# A nanobody against a bacterial RNA-binding protein

A phenylalanine at the end of a beta strand marks this site on the target, an RNA-binding protein from Bacillaceae. All three binding loops of the starting nanobody (CDR1, CDR2 and CDR3) gather around it. Nothing here is measured in a lab: the structures are computed, and each effect is judged from the predicted interface.

Target sequence: MAGFDLQNSIINNIIKEERFVTVYTTKKGVPIRCKITGNDKFTLLLDVEGKQQLVFKSGISTISAGKQVIKF

Starting nanobody: QVQLVESGGGLVQPGGSLRLSCAASGFPGVLRSLGAVGWFRQAPGQGLEAVAAISRDGDSTYYADSVKGRFTISRDNSKNTLYLQMNSLRAEDTAVYYCAAFRESVVNLDGEADYWGQGTLVTVSS

Predicted starting complex, target first:
């Protein structure tokens, strides 16, 4: 799954650079402005204004990080 | 009205096993209608800790590092029941275990959930 490796590389760089991102879920709702603090096979760990949130990748539509857009 | 009711807690020796159940009720298919669901625990004098969570379709799971390899979360949407299989139990696992449900795919690890059960006590002691 070649796209999977590229996706992880981009996400891990976002974590390393401590960049703010916007996470868009598959359900309608307010986009989540956050930093990504963890990346597992199934989940991302988010820091949302100091609160720790976990999101399943199967529930993410896209992540926007400046010019980069990660589509799930 | 959605209700979550835990069962299966009790006293067990270190190294033993328990299976917790969480029955969801309110309307037909209620568990399937919920997003992520999971288990939290609170040891005496401690804050609430996320233990495990499972996605709506059961295809993705989360486990706290302290329980990885020992606990298995599962859900049976046809029976509206969430399970936690706890193996190789330790004294540190002693806590009240709570079932929690989230209407979205986002699990607040700070213990903010849309629905909570009443809790079931698990005591691991020799």
């Amino acid at each position: 799954m070649a796209g999977f490796d590229l996706q992880n590389s981009i996400i891990n760089n976002i974590i390393k650079e401590e960049r703010f991102v916007t996470v868009y879920t598959t359900k309608k709702g307010v986009p989540i402005r956050c930093k990504i603090t963890g990346n597992d096979k199934f989940t991302l760990l988010l820091d949302v204004e100091g609160k720790q949130q976990l999101v399943f990748k199967s529930g993410i539509s896209t992540i926007s990080a400046g010019k980069q857009v990660i589509k799930f | 009205q959605v209700q979550l009711v835990e069962s299966g807690g009790g006293l067990v020796q270190p190294g033993g096993s328990l299976r917790l159940s969480c029955a969801a009720s309110g309307f037909p298919g209620v568990l399937r209608s919920l997003g992520a669901v999971g288990w939290f625990r609170q040891a005496p004098g401690q804050g609430l800790e996320a233990v495990a969570a499972i996605s709506r379709d059961g295809d993705s799971t989360y486990y706290a590092d302290s329980v990885k390899g020992r606990f298995t979360i599962s859900r049976d949407n046809s029976k509206n029941t969430l399970y936690l299989q706890m193996n190789s139990l330790r004294a540190e696992d002693t806590a009240v275990y709570y079932c929690a449900a989230f209407r979205e795919s986002v699990v607040n690890l700070d213990g903010e959930a849309d629905y909570w059960g009443q809790g079931t006590l698990v005591t691991v002691s020799s």

Residues are numbered sequentially along each chain, not by an antibody scheme. The target's phenylalanine is Phe56, and the binder's Ala36, Ser55 and Ser60 rest against it. CDR3 runs alongside the same strand, with binder Ser105, Val107 and Leu109 making backbone hydrogen bonds to target Phe56, Leu54 and Gln52, respectively. Each round starts from the best design so far.

## CDR3 along the target's strand

Round 1. What does valine in place of the binder's Asn108, in CDR3, do?

Prediction: The effect is negative, and the starting design stays. Asn108 lies against target Gln53 and hydrogen-bonds to it, whereas with valine the model cannot place the binder reliably. A branched, nonpolar side chain may be a poor match for this polar spot.

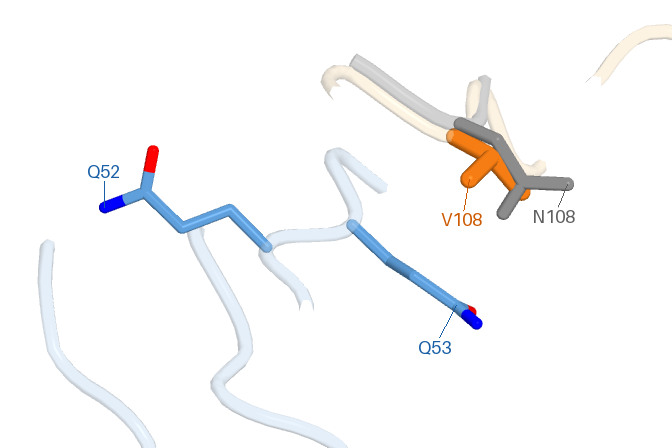
Valine (orange) in place of binder Asn108 (gray), with target Gln52 and Gln53 in blue. Only one of the repeated predictions is pictured each time, with dashes for its possible hydrogen bonds; the discussion ignores those that don't recur across predictions.

Round 2. How does serine in place of the same Asn108 fare?

Prediction: There is little change, so asparagine is retained. Serine only grazes target Gln52 and Gln53, and the hydrogen bond is gone. That bond therefore seems dispensable, which suggests that valine's trouble lies in its shape or lack of polarity.

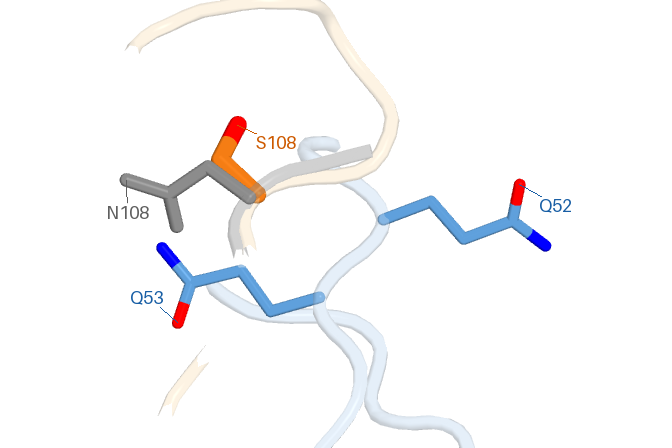
Serine in place of binder Asn108, with target Gln52 and Gln53.

Round 3. What follows from proline in place of the binder's Ser105, also in CDR3?

Prediction: By the model, the design is more likely to bind, and Pro105 is carried forward. Proline keeps the backbone hydrogen bond to target Phe56 and adds packing against Thr25, Lys27 and Gly59. Next door, binder Glu104 gains a hydrogen bond to target Thr25. The ring probably fills a small hollow while stiffening the loop.

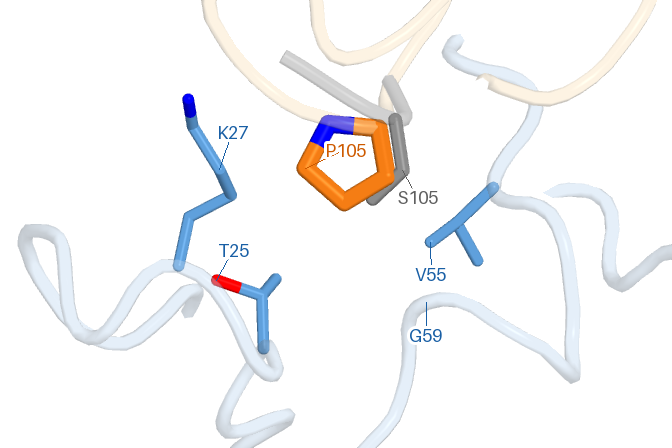
Proline in place of binder Ser105, with target Thr25, Lys27, Val55 and Gly59.

## Around the target's Leu54 and Phe56

Round 4. What if the binder has phenylalanine in place of Ala36 in CDR1 and asparagine in place of Leu109 in CDR3?

Prediction: The effect is strongly negative, and neither is kept. Ala36 sits against target Phe56, and Leu109 against Gln52 and Leu54, but the variant has no dependable docking arrangement. Crowding at position 36, lost nonpolar contact at 109, or both could be responsible.

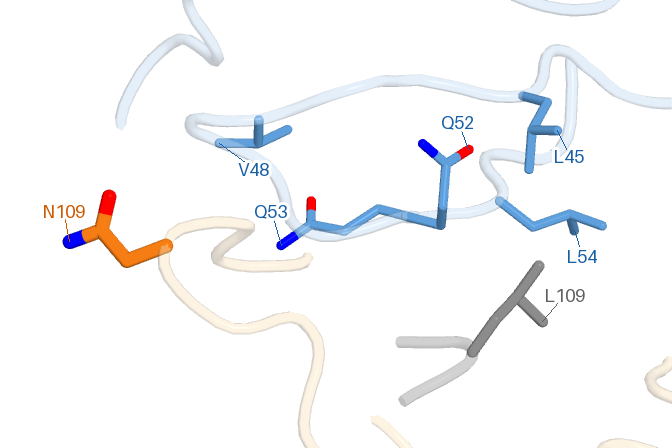
Asparagine in place of binder Leu109, overlaid on the earlier pose, with target Leu45, Gln52, Gln53 and Leu54.

Round 5. How does the binder respond to serine in place of Ala53 in CDR2, plus threonine in place of Pro105?

Prediction: It becomes far less likely to bind, by the model, and the pair is dropped. Ala53 touches target Phe56, while Pro105 nestles among target Thr25, Lys27 and Gly59. With both replaced, the binder's position is uncertain. Hydroxyl groups may suit these snug contacts poorly, though the two effects cannot be separated.

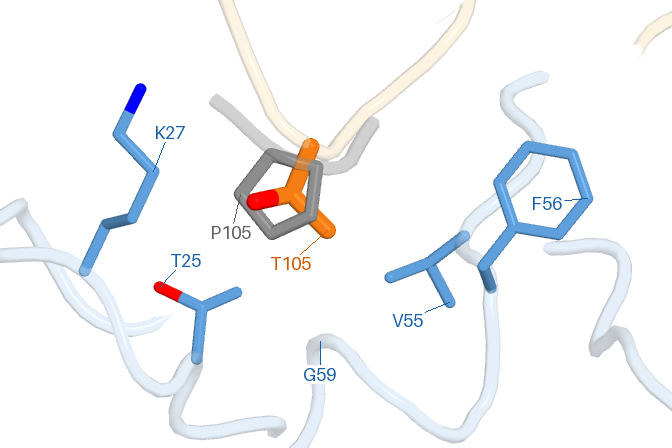
Threonine in place of binder Pro105, with target Thr25, Lys27, Phe56 and Gly59.

Round 6. What comes of threonine in place of Val107 in the binder's CDR3?

Prediction: A large negative effect results, so valine stays. Val107 pairs with the backbone of target Leu54, and with threonine the model settles on no convincing complex. The two side chains are nearly the same shape, so the likely cost is putting a hydroxyl into nonpolar surroundings.

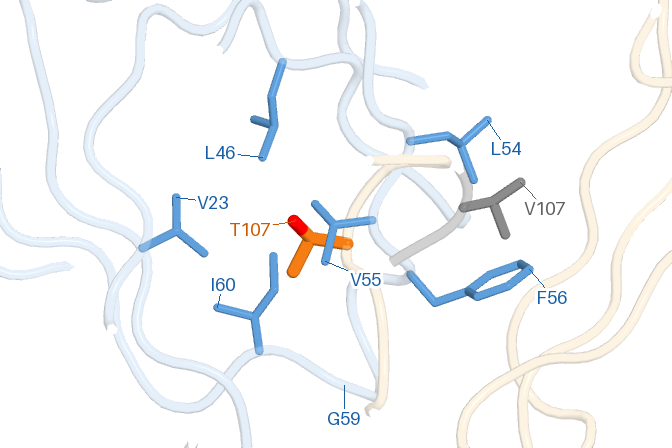
Threonine in place of binder Val107, overlaid on the earlier pose, with target Leu54, Val55 and Phe56.

Round 7. What about tyrosine in place of the binder's Ala36, on its own?

Prediction: The model finds binding less likely, and alanine remains. Its methyl group fits against target Phe56, whereas the tyrosine variant cannot be positioned with confidence. There is probably too little room for an aromatic ring, a reading that also fits round 4.

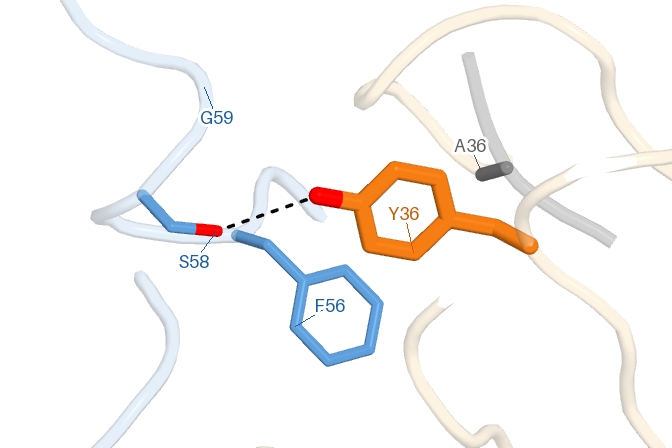
Tyrosine in place of binder Ala36, with target Phe56, Ser58 and Gly59.

Round 8. What happens with valine in place of the binder's Ala53 and asparagine in place of its Leu109?

Prediction: The effect is negative by a wide margin, and both are discarded. Ala53's contact with target Phe56 and Leu109's with Gln52 and Leu54 give way to an unreliable complex. Valine may be too bulky, or asparagine too polar. Asn109 also appears in round 4, but never alone, so its share is unknown.

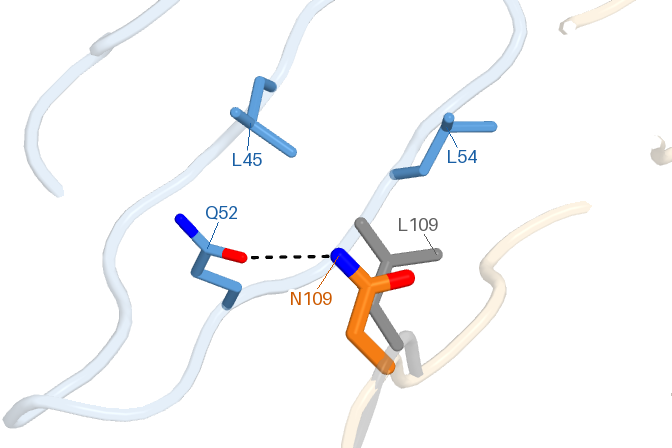
Asparagine in place of binder Leu109, with target Leu45, Gln52 and Leu54.

## The target's Lys27 loop and the neighbouring strand

Round 9. What is the effect of glutamate in place of Arg56 in the binder's CDR2?

Prediction: It is strongly positive, and Glu56 joins Pro105 in the best design so far. Arginine has no stable partner, and in the starting design its positive charge lies near that of target Lys27. Glutamate forms a salt bridge with this lysine, plausibly turning repulsion into attraction. Binder Glu104 also gains a hydrogen bond to the backbone of target Gly29.

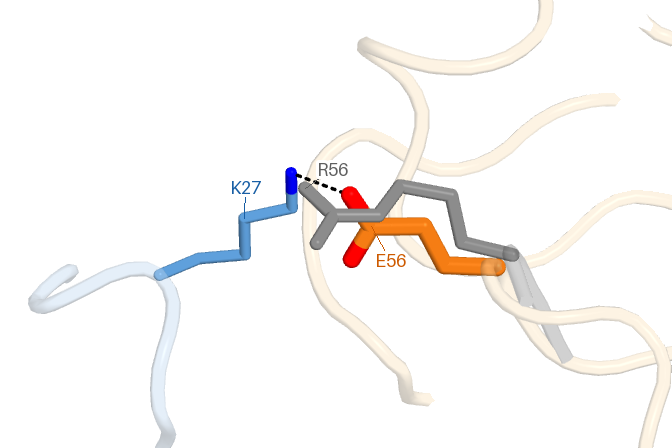
Glutamate in place of binder Arg56, with target Lys27.

Round 10. How does leucine in place of the binder's Val107 compare?

Prediction: This variant is less likely to bind, by the model, and is set aside. The backbone bond to target Leu54 survives, and both Leu107 and binder Tyr62 now reach target Phe56. These added contacts do not explain the decline. Together with round 6, the result suggests that valine's size and its nonpolar character both matter.

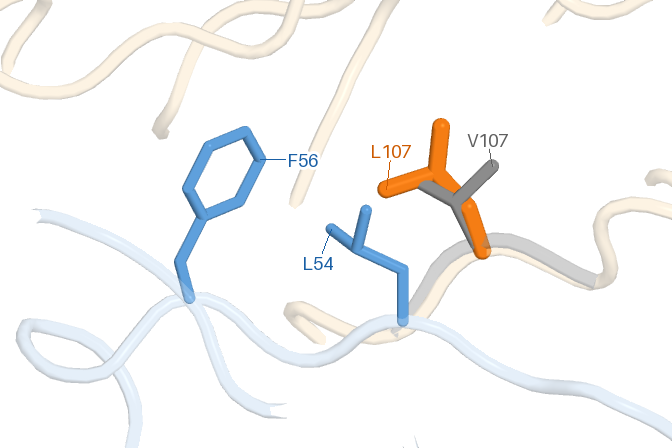
Leucine in place of binder Val107, with target Leu54 and Phe56.

Round 11. What do leucine in place of Glu104 and serine in place of Pro105 do in the binder's CDR3?

Prediction: Their joint effect is negative, so neither is adopted. Leucine cannot make glutamate's hydrogen bonds to target Thr25 and Gly29, and merely brushes Lys27 and Lys28. Of proline's contacts, serine retains only Lys27. Binder Ala36 and Ala53 also come away from target Phe56. New packing of binder Val106 against target Ile32, and Val107 against Leu54, apparently does not compensate.

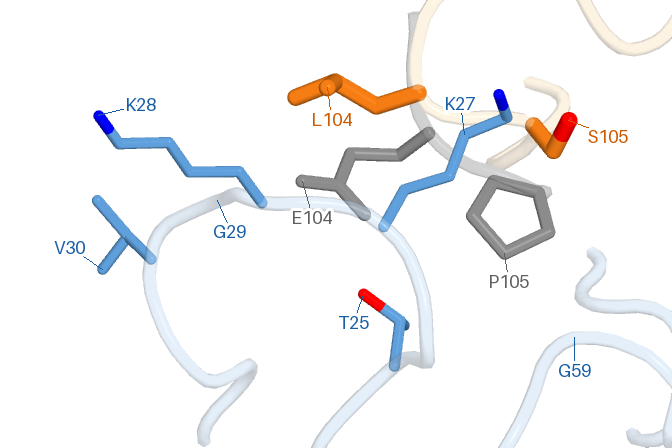
Leucine in place of binder Glu104 and serine in place of Pro105, with target Thr25, Lys27, Lys28, Gly29 and Gly59.

Round 12. And alanine in place of Glu104 with glycine in place of Glu112, both in the binder's CDR3?

Prediction: Binding is much less likely in the model, and both glutamates stay. Glu104's hydrogen bonds to target Thr25 and Gly29 disappear, as does Glu112's salt bridge to target Lys51, and neither new residue finds a lasting partner. Binder Pro105 loses target Lys27, although Val107 gains packing with target Leu54. The lost polar contacts are a likely cause, but neither replacement is tested alone.

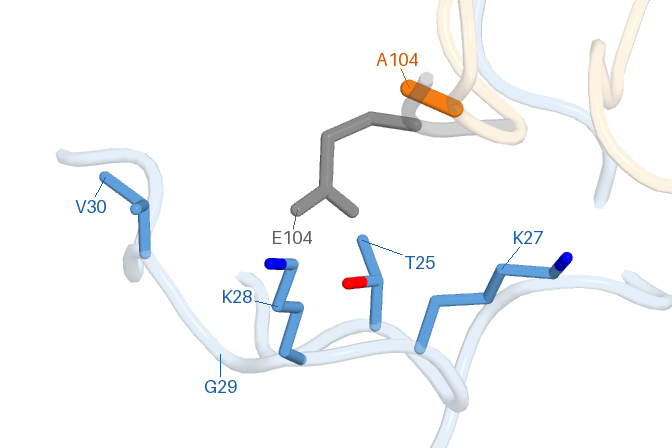
Alanine in place of binder Glu104, with target Thr25, Lys27 and Gly29.

Round 13. Where do serine in place of Leu109 and threonine in place of Asp110, again in CDR3, leave the binder?

Prediction: The effect is sharply negative, and the pair is rejected. Leu109 bonds to the backbone of target Gln52 and leans on Gln52 and Leu54, while Asp110 only skims target Lys51 and Gln52. The variant yields no trustworthy placement. Losing leucine is the more plausible cause, though that remains an inference.

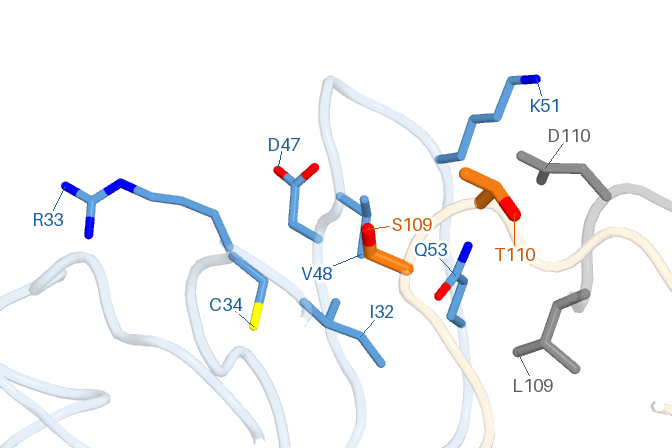
Serine in place of binder Leu109 and threonine in place of Asp110, overlaid on the earlier pose, with target residues including Lys51 and Gln53.

## CDR2 and the surface around target Phe42

Round 14. What changes with asparagine in place of Ser55 and phenylalanine in place of Thr61 in the binder's CDR2?

Prediction: The effect is positive, and both enter the best design so far. Asn55 preserves serine's contact with target Phe56 and adds a hydrogen bond to Ser58. Phe61 settles against target Phe42, which threonine hardly reaches. The longer polar side chain, the aromatic contact, or both may account for the gain.

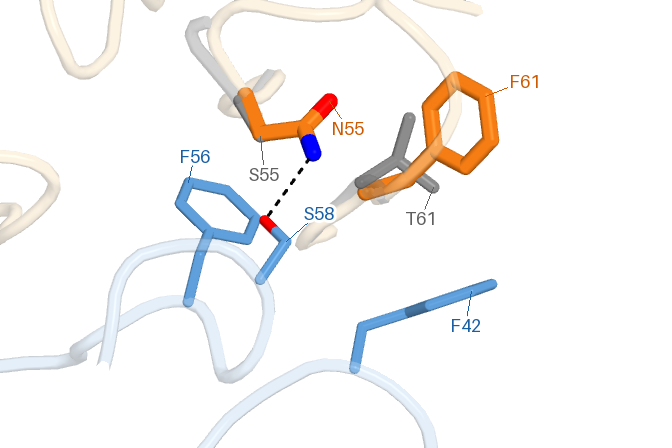
Asparagine in place of binder Ser55 and phenylalanine in place of Thr61, with target Phe42, Phe56 and Ser58.

Round 15. What does asparagine in place of Tyr62, next along the binder's CDR2, do?

Prediction: The effect is about neutral, and tyrosine is kept. Asparagine still touches target Leu54 and adds hydrogen bonds to Asp40 and Thr43. These may only repay the cost of taking polar groups out of water or of giving up the ring.

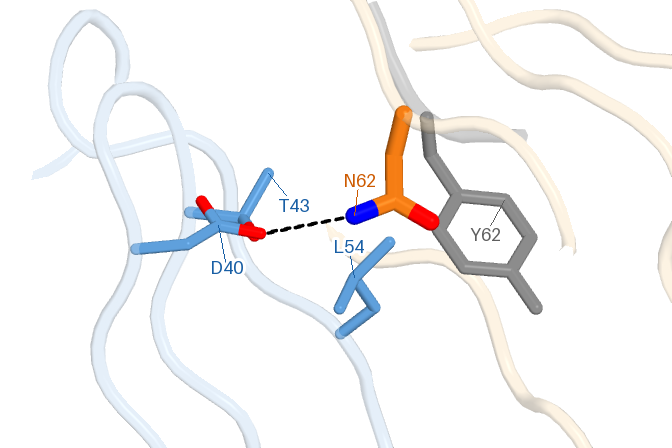
Asparagine in place of binder Tyr62, with target Asp40, Thr43 and Leu54.

## From target Lys27 across to Gln53

Round 16. With CDR2 now altered, how does serine in place of the binder's Pro105 fare?

Prediction: By the model, the design is far less likely to bind, so proline remains. Serine holds the backbone bond to target Phe56 but gives up the packing against Thr25, Lys27 and Gly59. Binder Glu104 also loses its bond to target Gly29. This single reversal supports the idea that proline both fills space and positions its neighbour.

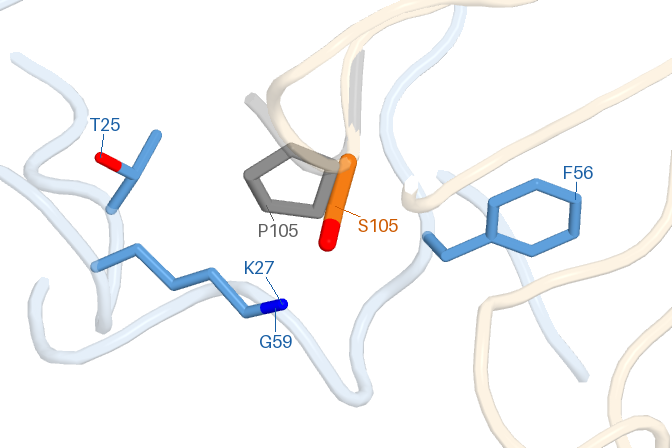
Serine in place of binder Pro105, with target Thr25, Lys27, Phe56 and Gly59.

Round 17. What results from lysine in place of the binder's Glu104 and histidine in place of its Asn108?

Prediction: The pair has a large negative effect and is not retained. Lysine loses the bonds to target Thr25 and Gly29 without finding another partner, and binder Pro105 slips off target Lys27. Histidine still lies against target Gln53 but makes no hydrogen bond. A positive charge near target Lys27 and Lys28 is plausibly unfavorable, though histidine may contribute too.

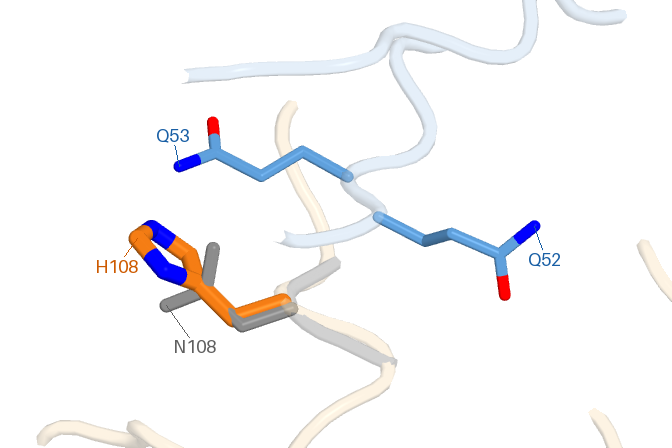
Histidine in place of binder Asn108, with target Gln52 and Gln53.

Round 18. What if the binder carries tryptophan in place of Gly35 in CDR1 and phenylalanine in place of Asn55?

Prediction: The model makes binding much less likely, and neither goes forward. Gly35 is just within reach of target Lys27, while Asn55 contacts target Phe56 and bonds to Ser58. With the two large rings, no clear binding mode emerges. Crowding at either position is a reasonable guess.

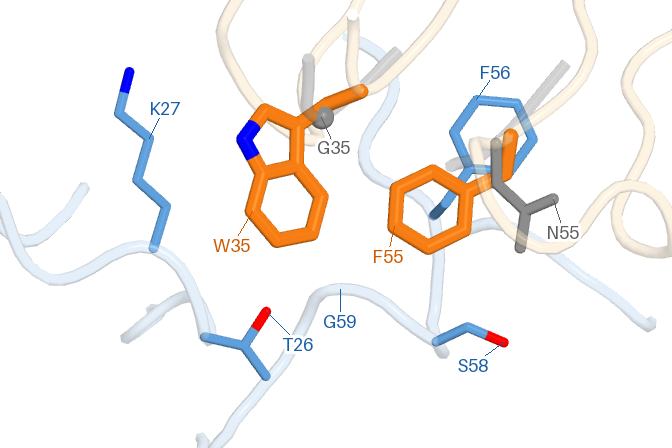
Tryptophan in place of binder Gly35 and phenylalanine in place of Asn55, with target Lys27, Phe56 and Ser58.

Round 19. How about lysine in place of Arg103 in the binder's CDR3?

Prediction: The outlook is essentially unchanged, and arginine stays. Each makes only glancing contact with target Lys27, so exchanging one positive side chain for another probably alters little at the interface.

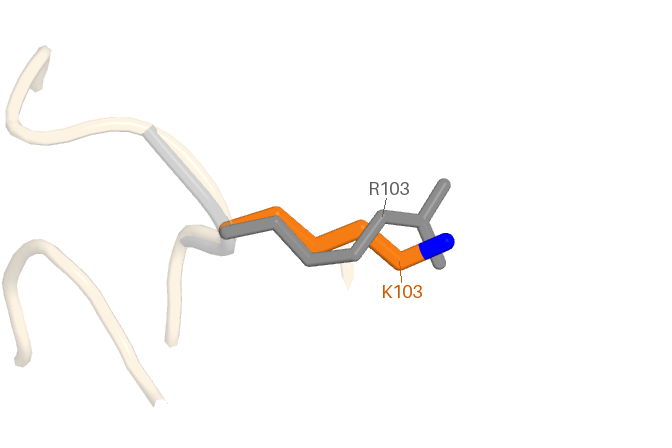
Lysine in place of binder Arg103, with no target residue close enough to be drawn.

## The interface as a whole

The best design overall is the one from round 14, carrying Asn55, Glu56, Phe61 and Pro105. By the model, it is far more likely to bind than the starting nanobody, and its interface is predicted with confidence.

Final nanobody: QVQLVESGGGLVQPGGSLRLSCAASGFPGVLRSLGAVGWFRQAPGQGLEAVAAINEDGDSFYYADSVKGRFTISRDNSKNTLYLQMNSLRAEDTAVYYCAAFREPVVNLDGEADYWGQGTLVTVSS

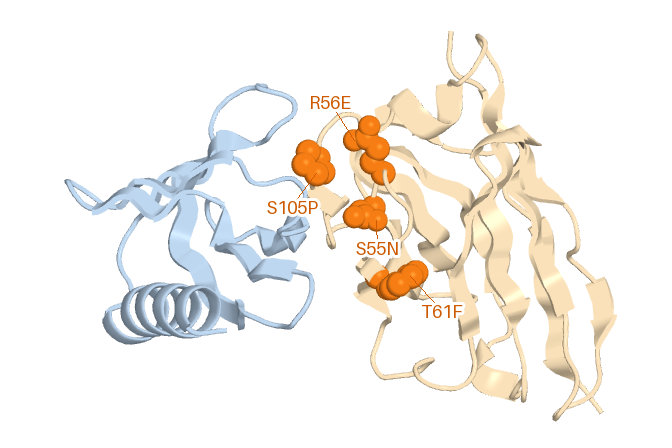
The whole final complex, with the target pale blue, the binder pale orange and the side chains that differ from the start as orange spheres.

The predictions favor a CDR3 that pairs its backbone with target Gln52, Leu54 and Phe56. Along that stretch of the binder, they favor proline at 105, valine at 107 over threonine or leucine, and a small polar residue at 108 over valine. Leucine at 109 appears worth keeping, though it is only ever replaced alongside another residue.

Near the target's Lys27 loop, they favor acidic binder side chains: Glu56 for its salt bridge and, on evidence from paired replacements, Glu104 for its hydrogen bonds to target Thr25 and Gly29. Around target Phe56, the preferred binder residues are compact, with alanine at 36 and 53. Asn55 and Phe61 are favored as a pair, reaching target Ser58 and Phe42, while binder positions 62 and 103 each tolerate the one alternative tried.

The predictions argue against bulky rings crowding target Phe56, positive charge at binder position 56 and probably 104, and polar side chains in place of the nonpolar ones that line CDR3 along the target's strand.